Scientist: How does a binder grip a surface where greasy side chains sit among charged ones? Covering the former sheds water favorably, but burying a charge without a partner is costly. That is the problem posed by this site on a type II HSP40 co-chaperone from Saccharomyces cerevisiae.

The target sequence is: SVKETKLYDLLGVSPSANEQELKKGYRKAALKYHPDKPTGDTEKFKEISEAFEILNDPQKREIYDQYGLEAARSGGPSFGP

The starting binder, a nanobody, is: QVQLQESGGGLVQPGGSLRLSCAASGSISRFNSMGWYRQTPGNQRELVATILSLGFTDYADSLKGRFTISRENAENTVYLQMNSLKPEDTAIYYCKYIGLDPGFEEYDYWGQGTQVTVSS

Structure prediction before any mutation:
């Protein structure tokens, strides 16, 4: 199981999605929310692009699945002083 | 900063073809969208075609089949192949770049525009 599903939900895919399903989800979401389309949404476009960057990279995806979004953004679990 | 260099416009007879290019340089983001827009006098710029950095394309419904957008990622250059041109395609064609910085904040740039004239 995964810690959270936000990024998968943004792409409209299952947490078990394979590489092809991730690319399909990204295509659909990125084009739908493209800023210059009638259905566009700059915030969604930003979030969808980040979601794909994290989930399409096996290392970042593993970190996201185990530790969540903040950890995936920083490259691993956060260990503050 | 992103700079856009457009080329390829000109005068063409109906039924002819033109290929527009737009080269993007500078701090090119990994996730970006480039596209072509056109504007006739007295009207708003309208989307012609867009292409994401991963190669996914979308087109205005009325232009499907005649126009093809493509990109060369190694050179950050997009092309618009315009076939079967009609007088109503006469317009200034603008390239637009939409990028996301490392913090995923959106920014955009417009080209200067290139004139396409289809004269019967």
């Amino acid at each position: 199981s995964v810690k959270e599903t936000k990024l998968y939900d943004l792409l409209g895919v299952s947490p078990s999605a394979n590489e092809q399903e991730l690319k399909k989800g990204y295509r659909k979401a990125a084009l739908k929310y493209h800023p210059d389309k009638p259905t566009g949404d700059t915030e969604k476009f930003k979030e969808i692009s980040e979601a794909f960057e994290i989930l399409n990279d096996p290392q970042k995806r593993e970190i996201y699945d185990q530790y969540g979004l903040e950890a995936a953004r920083s490259g691993g679990p956060s260990f503050g002083p | 900063q992103v700079q856009l260099q457009e080329s390829g416009g000109g005068l063409v007879q109906p039924g002819g073809s033109l290929r527009l290019s737009c080269a993007a340089s500078g701090s090119i983001s990994r996730f970006n969208s480039m596209g072509w827009y056109r504007q006739t006098p007295g009207n708003q710029r309208e989307l012609v075609a867009t292409i994401l950095s991963l190669g996914f394309t979308d087109y205005a419904d009325s232009l499907k089949g005649r126009f093809t957008i493509s990109r060369e990622n190694a050179e950050n250059t997009v092309y618009l192949q315009m076939n079967s041109l009609k007088p109503e395609d006469t317009a200034i064609y603008y390239c637009k770049y939409i990028g996301l910085d490392p913090g995923f904040e959106e920014y955009d740039y417009w080209g200067q525009g290139t004139q396409v004239t289809v004269s019967s």

Colleague: The site spans helices and a connecting loop. Every structure and outcome we discuss is a computational prediction, and none comes from an assay. Numbering runs sequentially along each chain, without an antibody scheme. All substitutions are in the binder, and each mutant is compared with the parent, the best design so far.

Scientist: Take p.Leu54Ile/p.Ile98Arg. Leu54, in binding loop CDR2, rests against target Tyr26 and Phe52, while Ile98 in CDR3 grazes the target's His34, Pro35 and Asp36 loop. Does the binder become less sticky?

Colleague: Yes, it is predicted to be less sticky, with no reliable bound arrangement. Isoleucine branches nearer the backbone and may fit the rings poorly, or arginine may crowd the loop.

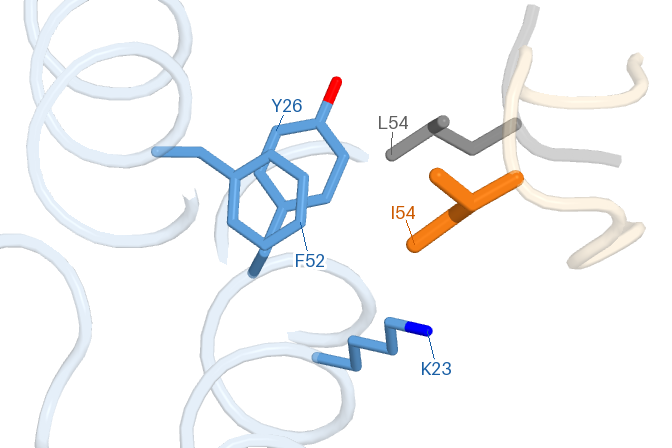
The p.Leu54Ile site, with the old side chain gray, the new one orange, and target Lys23, Tyr26 and Phe52 blue. Throughout, dashed lines are the polar contacts of just the one model drawn; some don't hold up in repeat predictions, and the text doesn't count them.

Scientist: In p.Asp58Glu/p.Ile98Val, Ile98 shrinks, and CDR2's Asp58, which forms a salt bridge with target Lys37, lengthens. Does this mutant hold on more tightly?

Colleague: Seemingly not; its predicted grip loosens, and its placement is uncertain. Glutamate keeps the charge, so its extra reach or the lost bulk at 98 may matter.

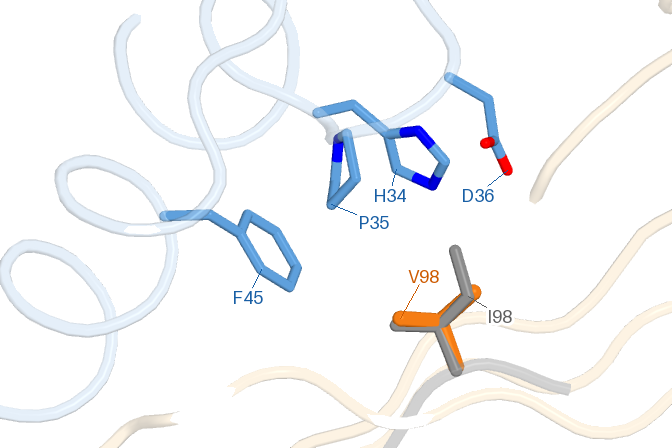
The p.Ile98Val substitution, overlaid on the parent's pose, with target His34, Pro35, Asp36 and Phe45.

Scientist: Arg30 in CDR1 pairs with target Glu53, as Asp58 does with target Lys37. What affinity change is expected for p.Arg30Lys/p.Asp58Ser?

Colleague: A decrease. No dependable complex emerges, but serine cannot supply a negative charge, and lysine may not reproduce arginine's geometry.

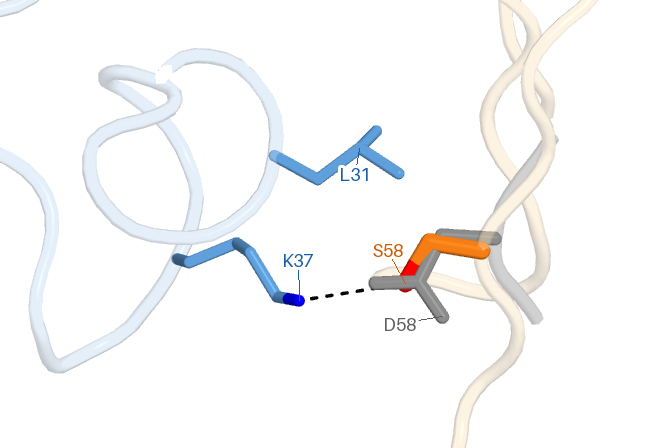
The p.Asp58Ser substitution beside target Leu31 and Lys37.

Scientist: Ser33 in CDR1 hydrogen-bonds to target His34, and Leu52 in CDR2 lies against target Tyr26 and Leu31. Is p.Ser33Lys/p.Leu52Met less sticky?

Colleague: Yes, according to the prediction, which leaves its contacts unresolved. Lysine may be too long for serine's space, and flexible methionine may cost more to hold still.

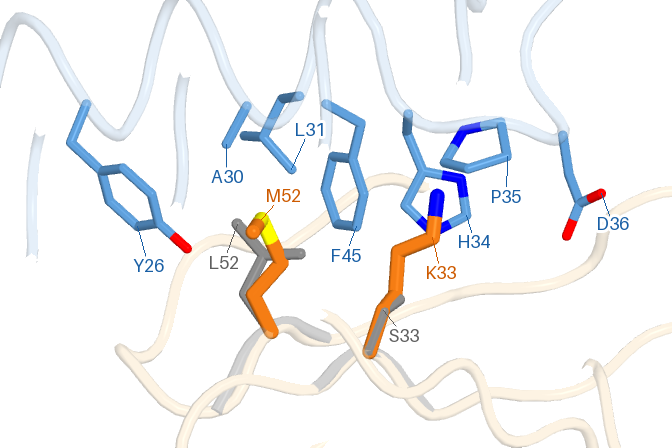
The p.Ser33Lys/p.Leu52Met mutant on the parent's pose, with target Tyr26, Ala30, Leu31, His34, Pro35, Asp36 and Phe45.

Scientist: Phe31 in CDR1 covers target Ser49, Phe52 and Glu53, while Glu105 in CDR3 pairs with target Lys46. Does p.Phe31Arg/p.Glu105Asp grip more tightly?

Colleague: Apparently not; the modelled hold weakens, without a trustworthy pose. Trading a nonpolar ring for a charge may sacrifice packing along that helix.

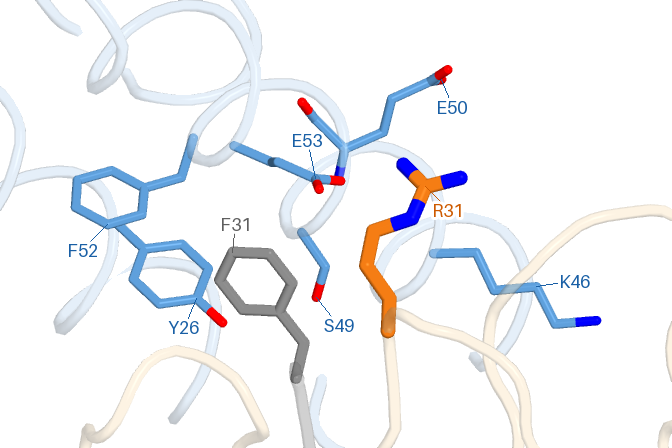
The p.Phe31Arg substitution with target Tyr26, Lys46, Ser49, Glu50, Phe52 and Glu53.

Scientist: With p.Arg30Glu/p.Ile98Asp, acids replace the partner of target Glu53 and the isoleucine skimming the target's loop. How should affinity change?

Colleague: It is expected to fall. The binder has no convincing placement, but repulsion is plausible, since the new acids could face target Glu53 and Asp36.

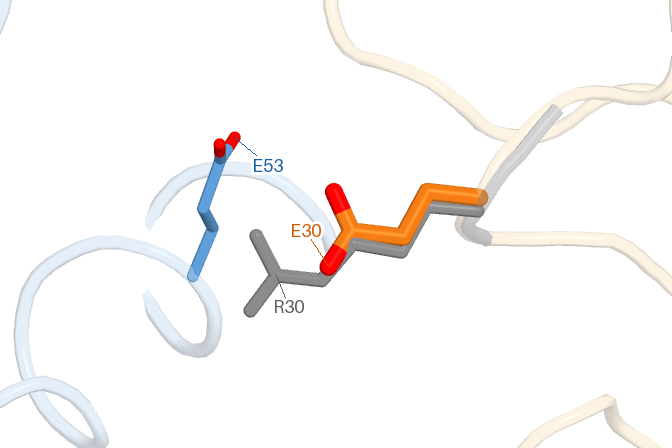
The p.Arg30Glu substitution, overlaid on the parent's pose, with target Glu53.

Scientist: And p.Phe31Leu/p.Ile98Lys, changing the ring against target Phe52 and that same lightly touching isoleucine? Is stickiness lost?

Colleague: Yes, predicted stickiness drops, and the new contacts are unclear. Leucine may cover the helix less well, or lysine may be partly buried without a partner.

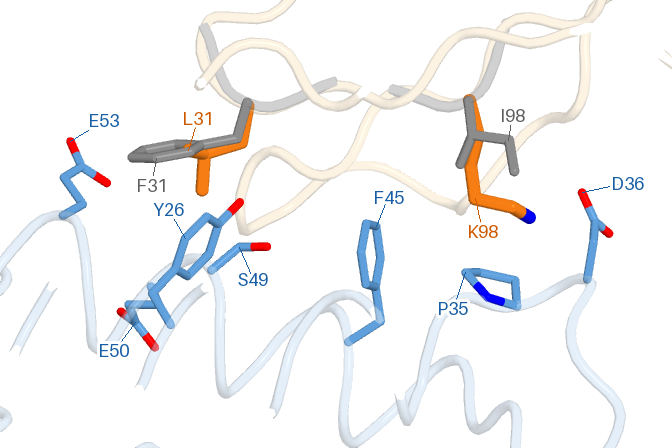
The p.Phe31Leu/p.Ile98Lys mutant on the parent's pose, with target Tyr26, Pro35, Asp36, Phe45, Ser49, Glu50 and Glu53.

Scientist: Leu100 in CDR3 only brushes target Lys46 and Ser49. Does p.Asp58Gln/p.Leu100Tyr, which also alters the partner of target Lys37, hold more firmly?

Colleague: Seemingly not; its computed grip slackens, and no clear pose appears. Neutral glutamine cannot form the salt bridge, and tyrosine may need more room than is available.

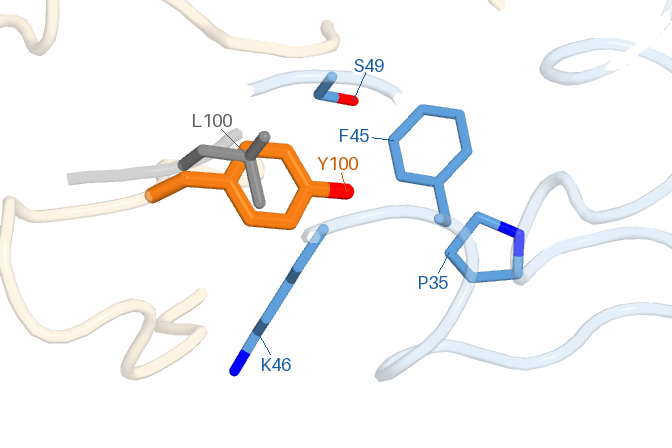
The p.Leu100Tyr substitution with target Pro35, Phe45, Lys46 and Ser49.

Scientist: What affinity change is expected from p.Phe31Met/p.Glu105Asp? It replaces the ring over target Ser49, Phe52 and Glu53 and shortens the acid paired with target Lys46.

Colleague: None to speak of, so the parent stays. Met31 just grazes target Tyr26, and Asp105 makes no lasting contact. These thinner contacts don't explain why predicted binding holds up.

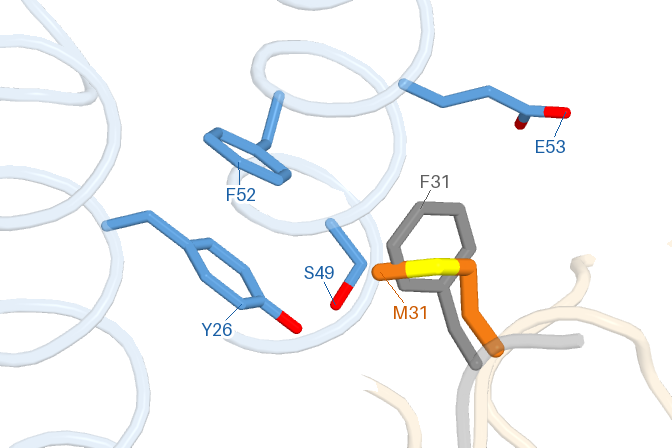
The p.Phe31Met substitution with target Tyr26, Ser49, Phe52 and Glu53.

Scientist: In p.Leu52Ile/p.Asp58Glu, close relatives replace the leucine on target Tyr26 and Leu31 and the acid at target Lys37. Is the binder less sticky?

Colleague: Yes, it is computed to be, and it cannot be placed reliably. Greasiness and charge are preserved, which suggests that shape matters at one or both positions.

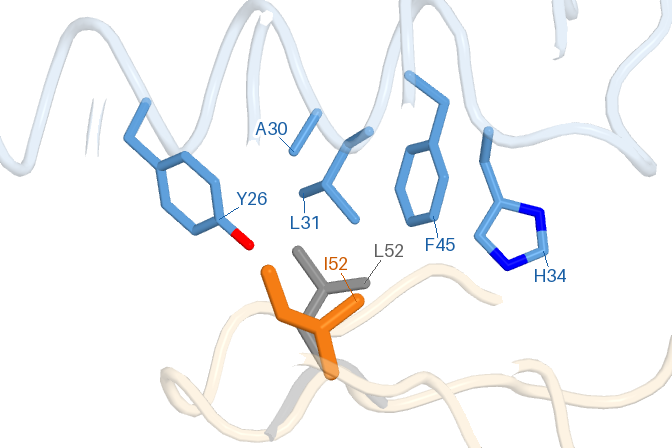
The p.Leu52Ile substitution on the parent's pose, with target Tyr26, Ala30, Leu31, His34 and Phe45.

Scientist: Ser33 hydrogen-bonds to target His34, and CDR3's Glu106 both touches and hydrogen-bonds to target Thr42. Does p.Ser33Thr/p.Glu106Asp hold on more tightly?

Colleague: Seemingly not; its predicted grip stays similar, and it isn't kept. Asp106 preserves both interactions. Thr33 exchanges its hydrogen bond for packing against target His34 and Phe45, and binder Leu100 meets target Pro35. Gains and losses may cancel.

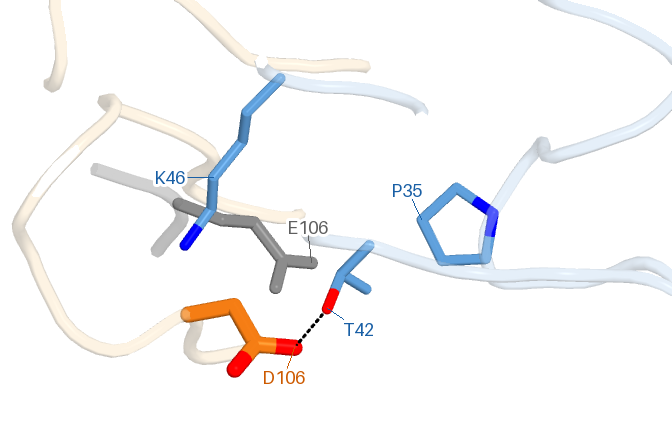
The p.Glu106Asp substitution with target Pro35, Thr42 and Lys46.

Scientist: What is expected of affinity when p.Asp58Asn/p.Glu105Asp alters the acids paired with target Lys37 and Lys46?

Colleague: A decrease, with no credible complex to inspect. Asp105 is tolerated alongside Met31, so suspicion leans toward the lost charge at 58, though this pair cannot prove it.

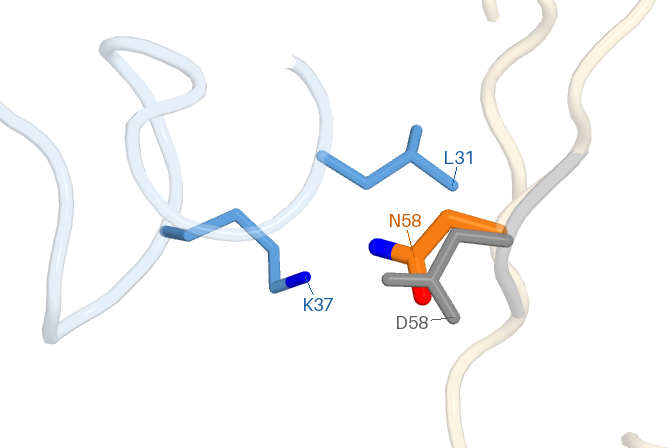
The p.Asp58Asn substitution, overlaid on the parent's pose, with target Leu31 and Lys37.

Scientist: Leu52 and Leu54 share target Tyr26, and also touch target Leu31 and Phe52, respectively. Does p.Leu52Phe/p.Leu54Phe reduce stickiness?

Colleague: Yes, modelled binding weakens, and the pose is doubtful. Two added rings may overfill a patch that the leucines already cover.

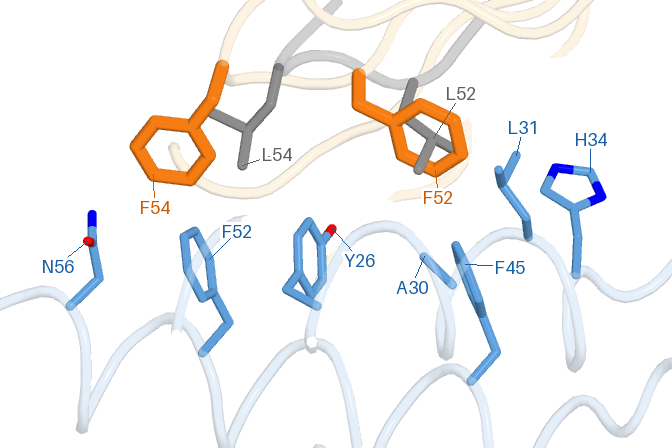
The p.Leu52Phe/p.Leu54Phe mutant with target Tyr26, Ala30, Leu31, His34, Phe45, Phe52 and Asn56.

Scientist: In CDR2, Thr50 hydrogen-bonds to target His34, and Thr57 skims target Arg27 and Leu31. Does p.Thr50Phe/p.Thr57Ser grip more tightly?

Colleague: Seemingly yes; predicted binding improves, and this becomes the parent. Phe50 lies against target His34, while Ser57 grazes target Arg27. Binder Leu54 gains target Ser49, and binder Phe56 trades target Arg27 for Phe52. A broad ring against histidine may repay the lost hydrogen bond, although either substitution could contribute.

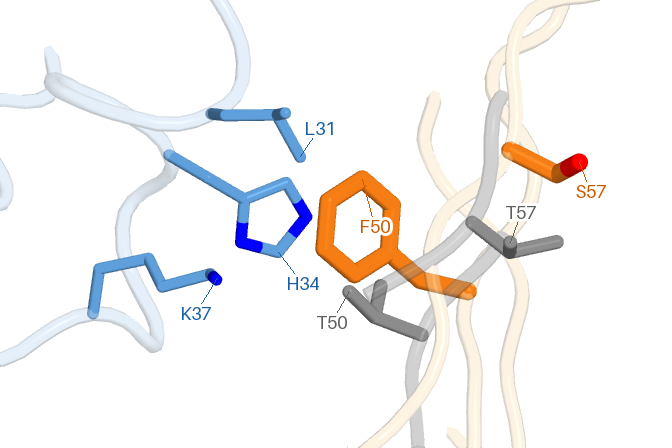
The p.Thr50Phe/p.Thr57Ser mutant with target Leu31, His34 and Lys37.

Scientist: In this parent, Phe50 meets target His34, and Leu52 meets target Tyr26 and Phe45. What is the expected affinity change for p.Phe50Asp/p.Leu52Met?

Colleague: A large decrease, with no dependable pose. Aspartate removes the ring and may bury a charge beside nonpolar surface. Methionine at 52 could add to the cost.

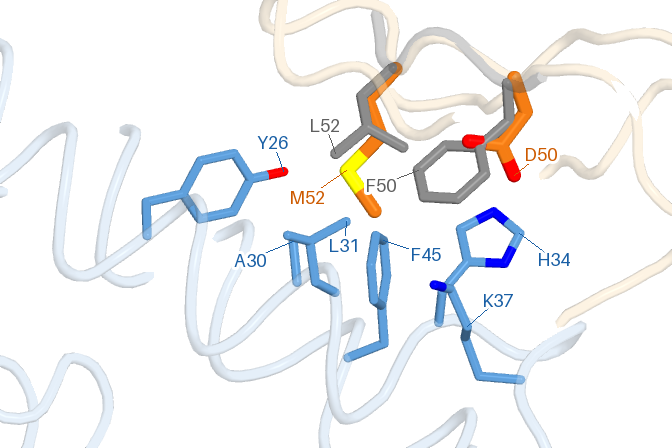
The p.Phe50Asp/p.Leu52Met mutant on the parent's pose, with target Tyr26, Ala30, Leu31, His34, Lys37 and Phe45.

Scientist: Glu105 now hardly reaches target Lys46, and Glu106 rests on target Thr42. Does p.Glu105Asp/p.Glu106Leu make the binder less sticky?

Colleague: No, it is predicted to be far stickier, and both substitutions carry forward. Asp105 forms a salt bridge with target Lys46, and Leu106 nestles against target Pro35, Thr42 and Lys46. Elsewhere, binder Phe31, Phe50 and Phe56 gain packing against target Phe52, Leu31 and Arg27, respectively, while some contacts with target Ser49 and Lys23 disappear. Lysine has a greasy stem and a charged tip, so a leucine beside an acid may satisfy both.

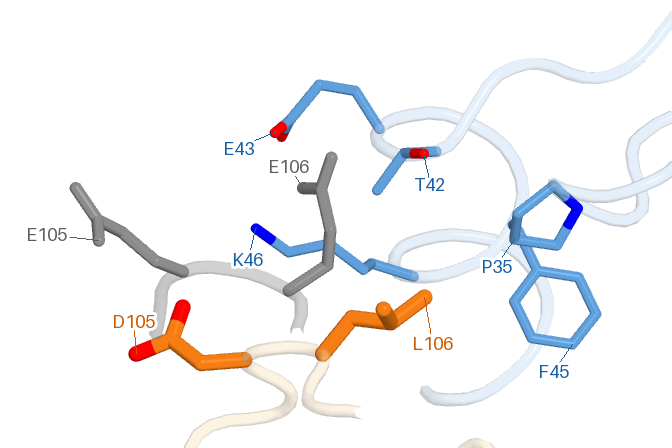
The p.Glu105Asp/p.Glu106Leu mutant with target Pro35, Thr42, Glu43, Phe45 and Lys46.

Scientist: Ser33 touches and hydrogen-bonds to target His34, and CDR2's Phe56 spans target Tyr26, Arg27 and Leu31. Does p.Ser33Asn/p.Phe56Tyr hold more tightly?

Colleague: Apparently not; its modelled grip loosens greatly. Asn33 merely brushes target His34 and Phe45, and Tyr56 retains only target Arg27. Binder Phe104 loses target Ser49, though Leu106 gains target Phe45. The lost hydrogen bond and a poorly accommodated hydroxyl may both hurt.

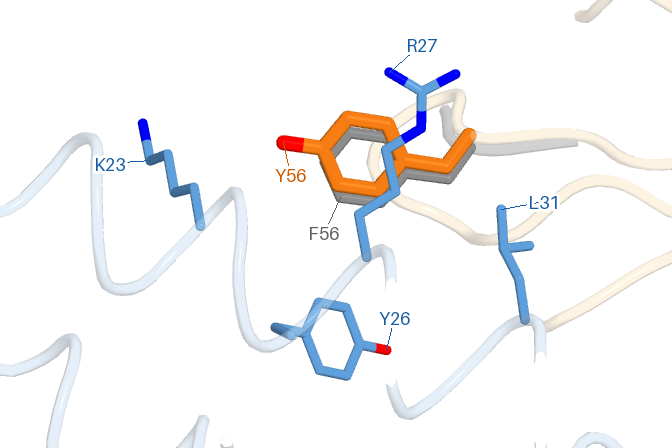
The p.Phe56Tyr substitution with target Lys23, Tyr26, Arg27 and Leu31.

Scientist: Phe31 now sits against target Phe52 and Glu53, while CDR3's Gly99 has no persistent target contact. What affinity change is expected for p.Phe31Met/p.Gly99Leu?

Colleague: An increase, making this the parent. Met31 settles against target Tyr26 and Ser49, and binder Leu106 reaches target Phe45. Leu99 has no stable contact either, but might stiffen its loop while methionine adapts to the helices. Their contributions can't be separated.

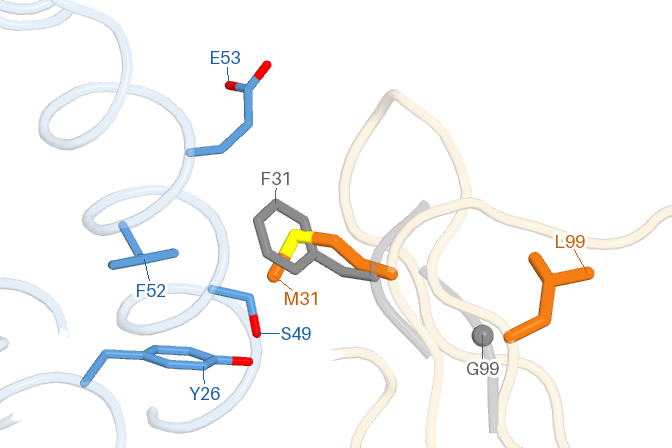
The p.Phe31Met/p.Gly99Leu mutant with target Tyr26, Ser49, Phe52 and Glu53.

Scientist: Here Phe50 contacts target Leu31, His34 and Lys37, and Ser57 grazes target Leu31. Is p.Phe50Asn/p.Ser57Ile less sticky?

Colleague: Yes, far less by prediction. Asn50 keeps only target His34, and Ile57 finds no steady partner. Binder Ser33, Leu47 and Leu52 lose packing against target His34, Asp36 and Phe45, respectively, suggesting that the ring may also support its neighbors.

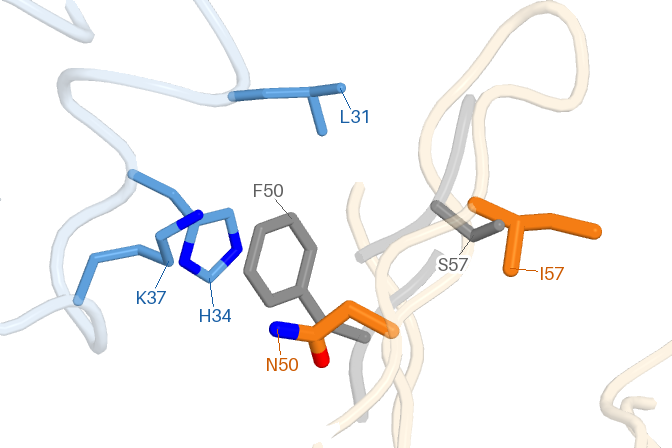
The p.Phe50Asn/p.Ser57Ile mutant with target Leu31, His34 and Lys37.

Scientist: Which design comes out best overall?

Colleague: The one carrying p.Phe31Met/p.Thr50Phe/p.Thr57Ser/p.Gly99Leu/p.Glu105Asp/p.Glu106Leu. It is predicted to bind far better than the starting nanobody, with a confidently modelled interface.

Its sequence is: QVQLQESGGGLVQPGGSLRLSCAASGSISRMNSMGWYRQTPGNQRELVAFILSLGFSDYADSLKGRFTISRENAENTVYLQMNSLKPEDTAIYYCKYILLDPGFDLYDYWGQGTQVTVSS

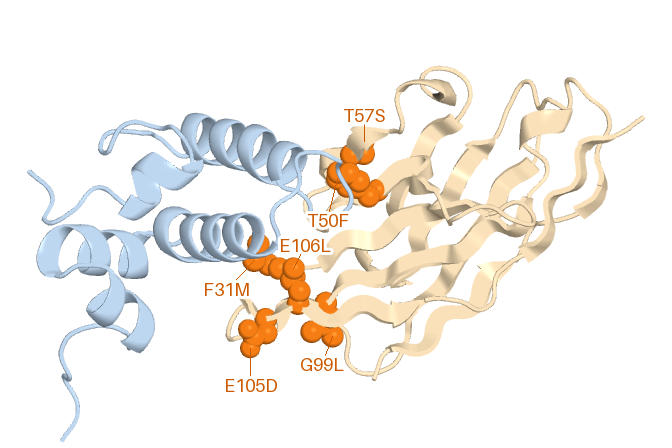
The whole final complex, with the target pale blue, the binder pale orange, and side chains that differ from the start as orange spheres.

Scientist: So what does this target want from a binder?

Colleague: The predictions favor well-fitted nonpolar side chains over its helices. Binder Met31, Leu52, Leu54 and Phe56 surround target Tyr26, Leu100 and Leu106 meet target Phe45, and Phe104 covers target Ser49, Glu50 and Glu53. At the loop, they favor an aromatic ring at binder position 50 and a small hydroxyl-bearing residue at 33 against target His34, with framework Tyr37 and Leu47 against target Asp36. They also favor matched charges: binder Asp58, Lys96 and Asp105 pair with target Lys37, Asp36 and Lys46, respectively.

Because the substitutions come in pairs, individual warnings are inferences. Still, the predictions argue against replacing binder Asp58, reshaping Leu52 or Leu54, charging position 98, putting asparagine or lysine at 33, or exchanging the ring at 50 for a small polar side chain.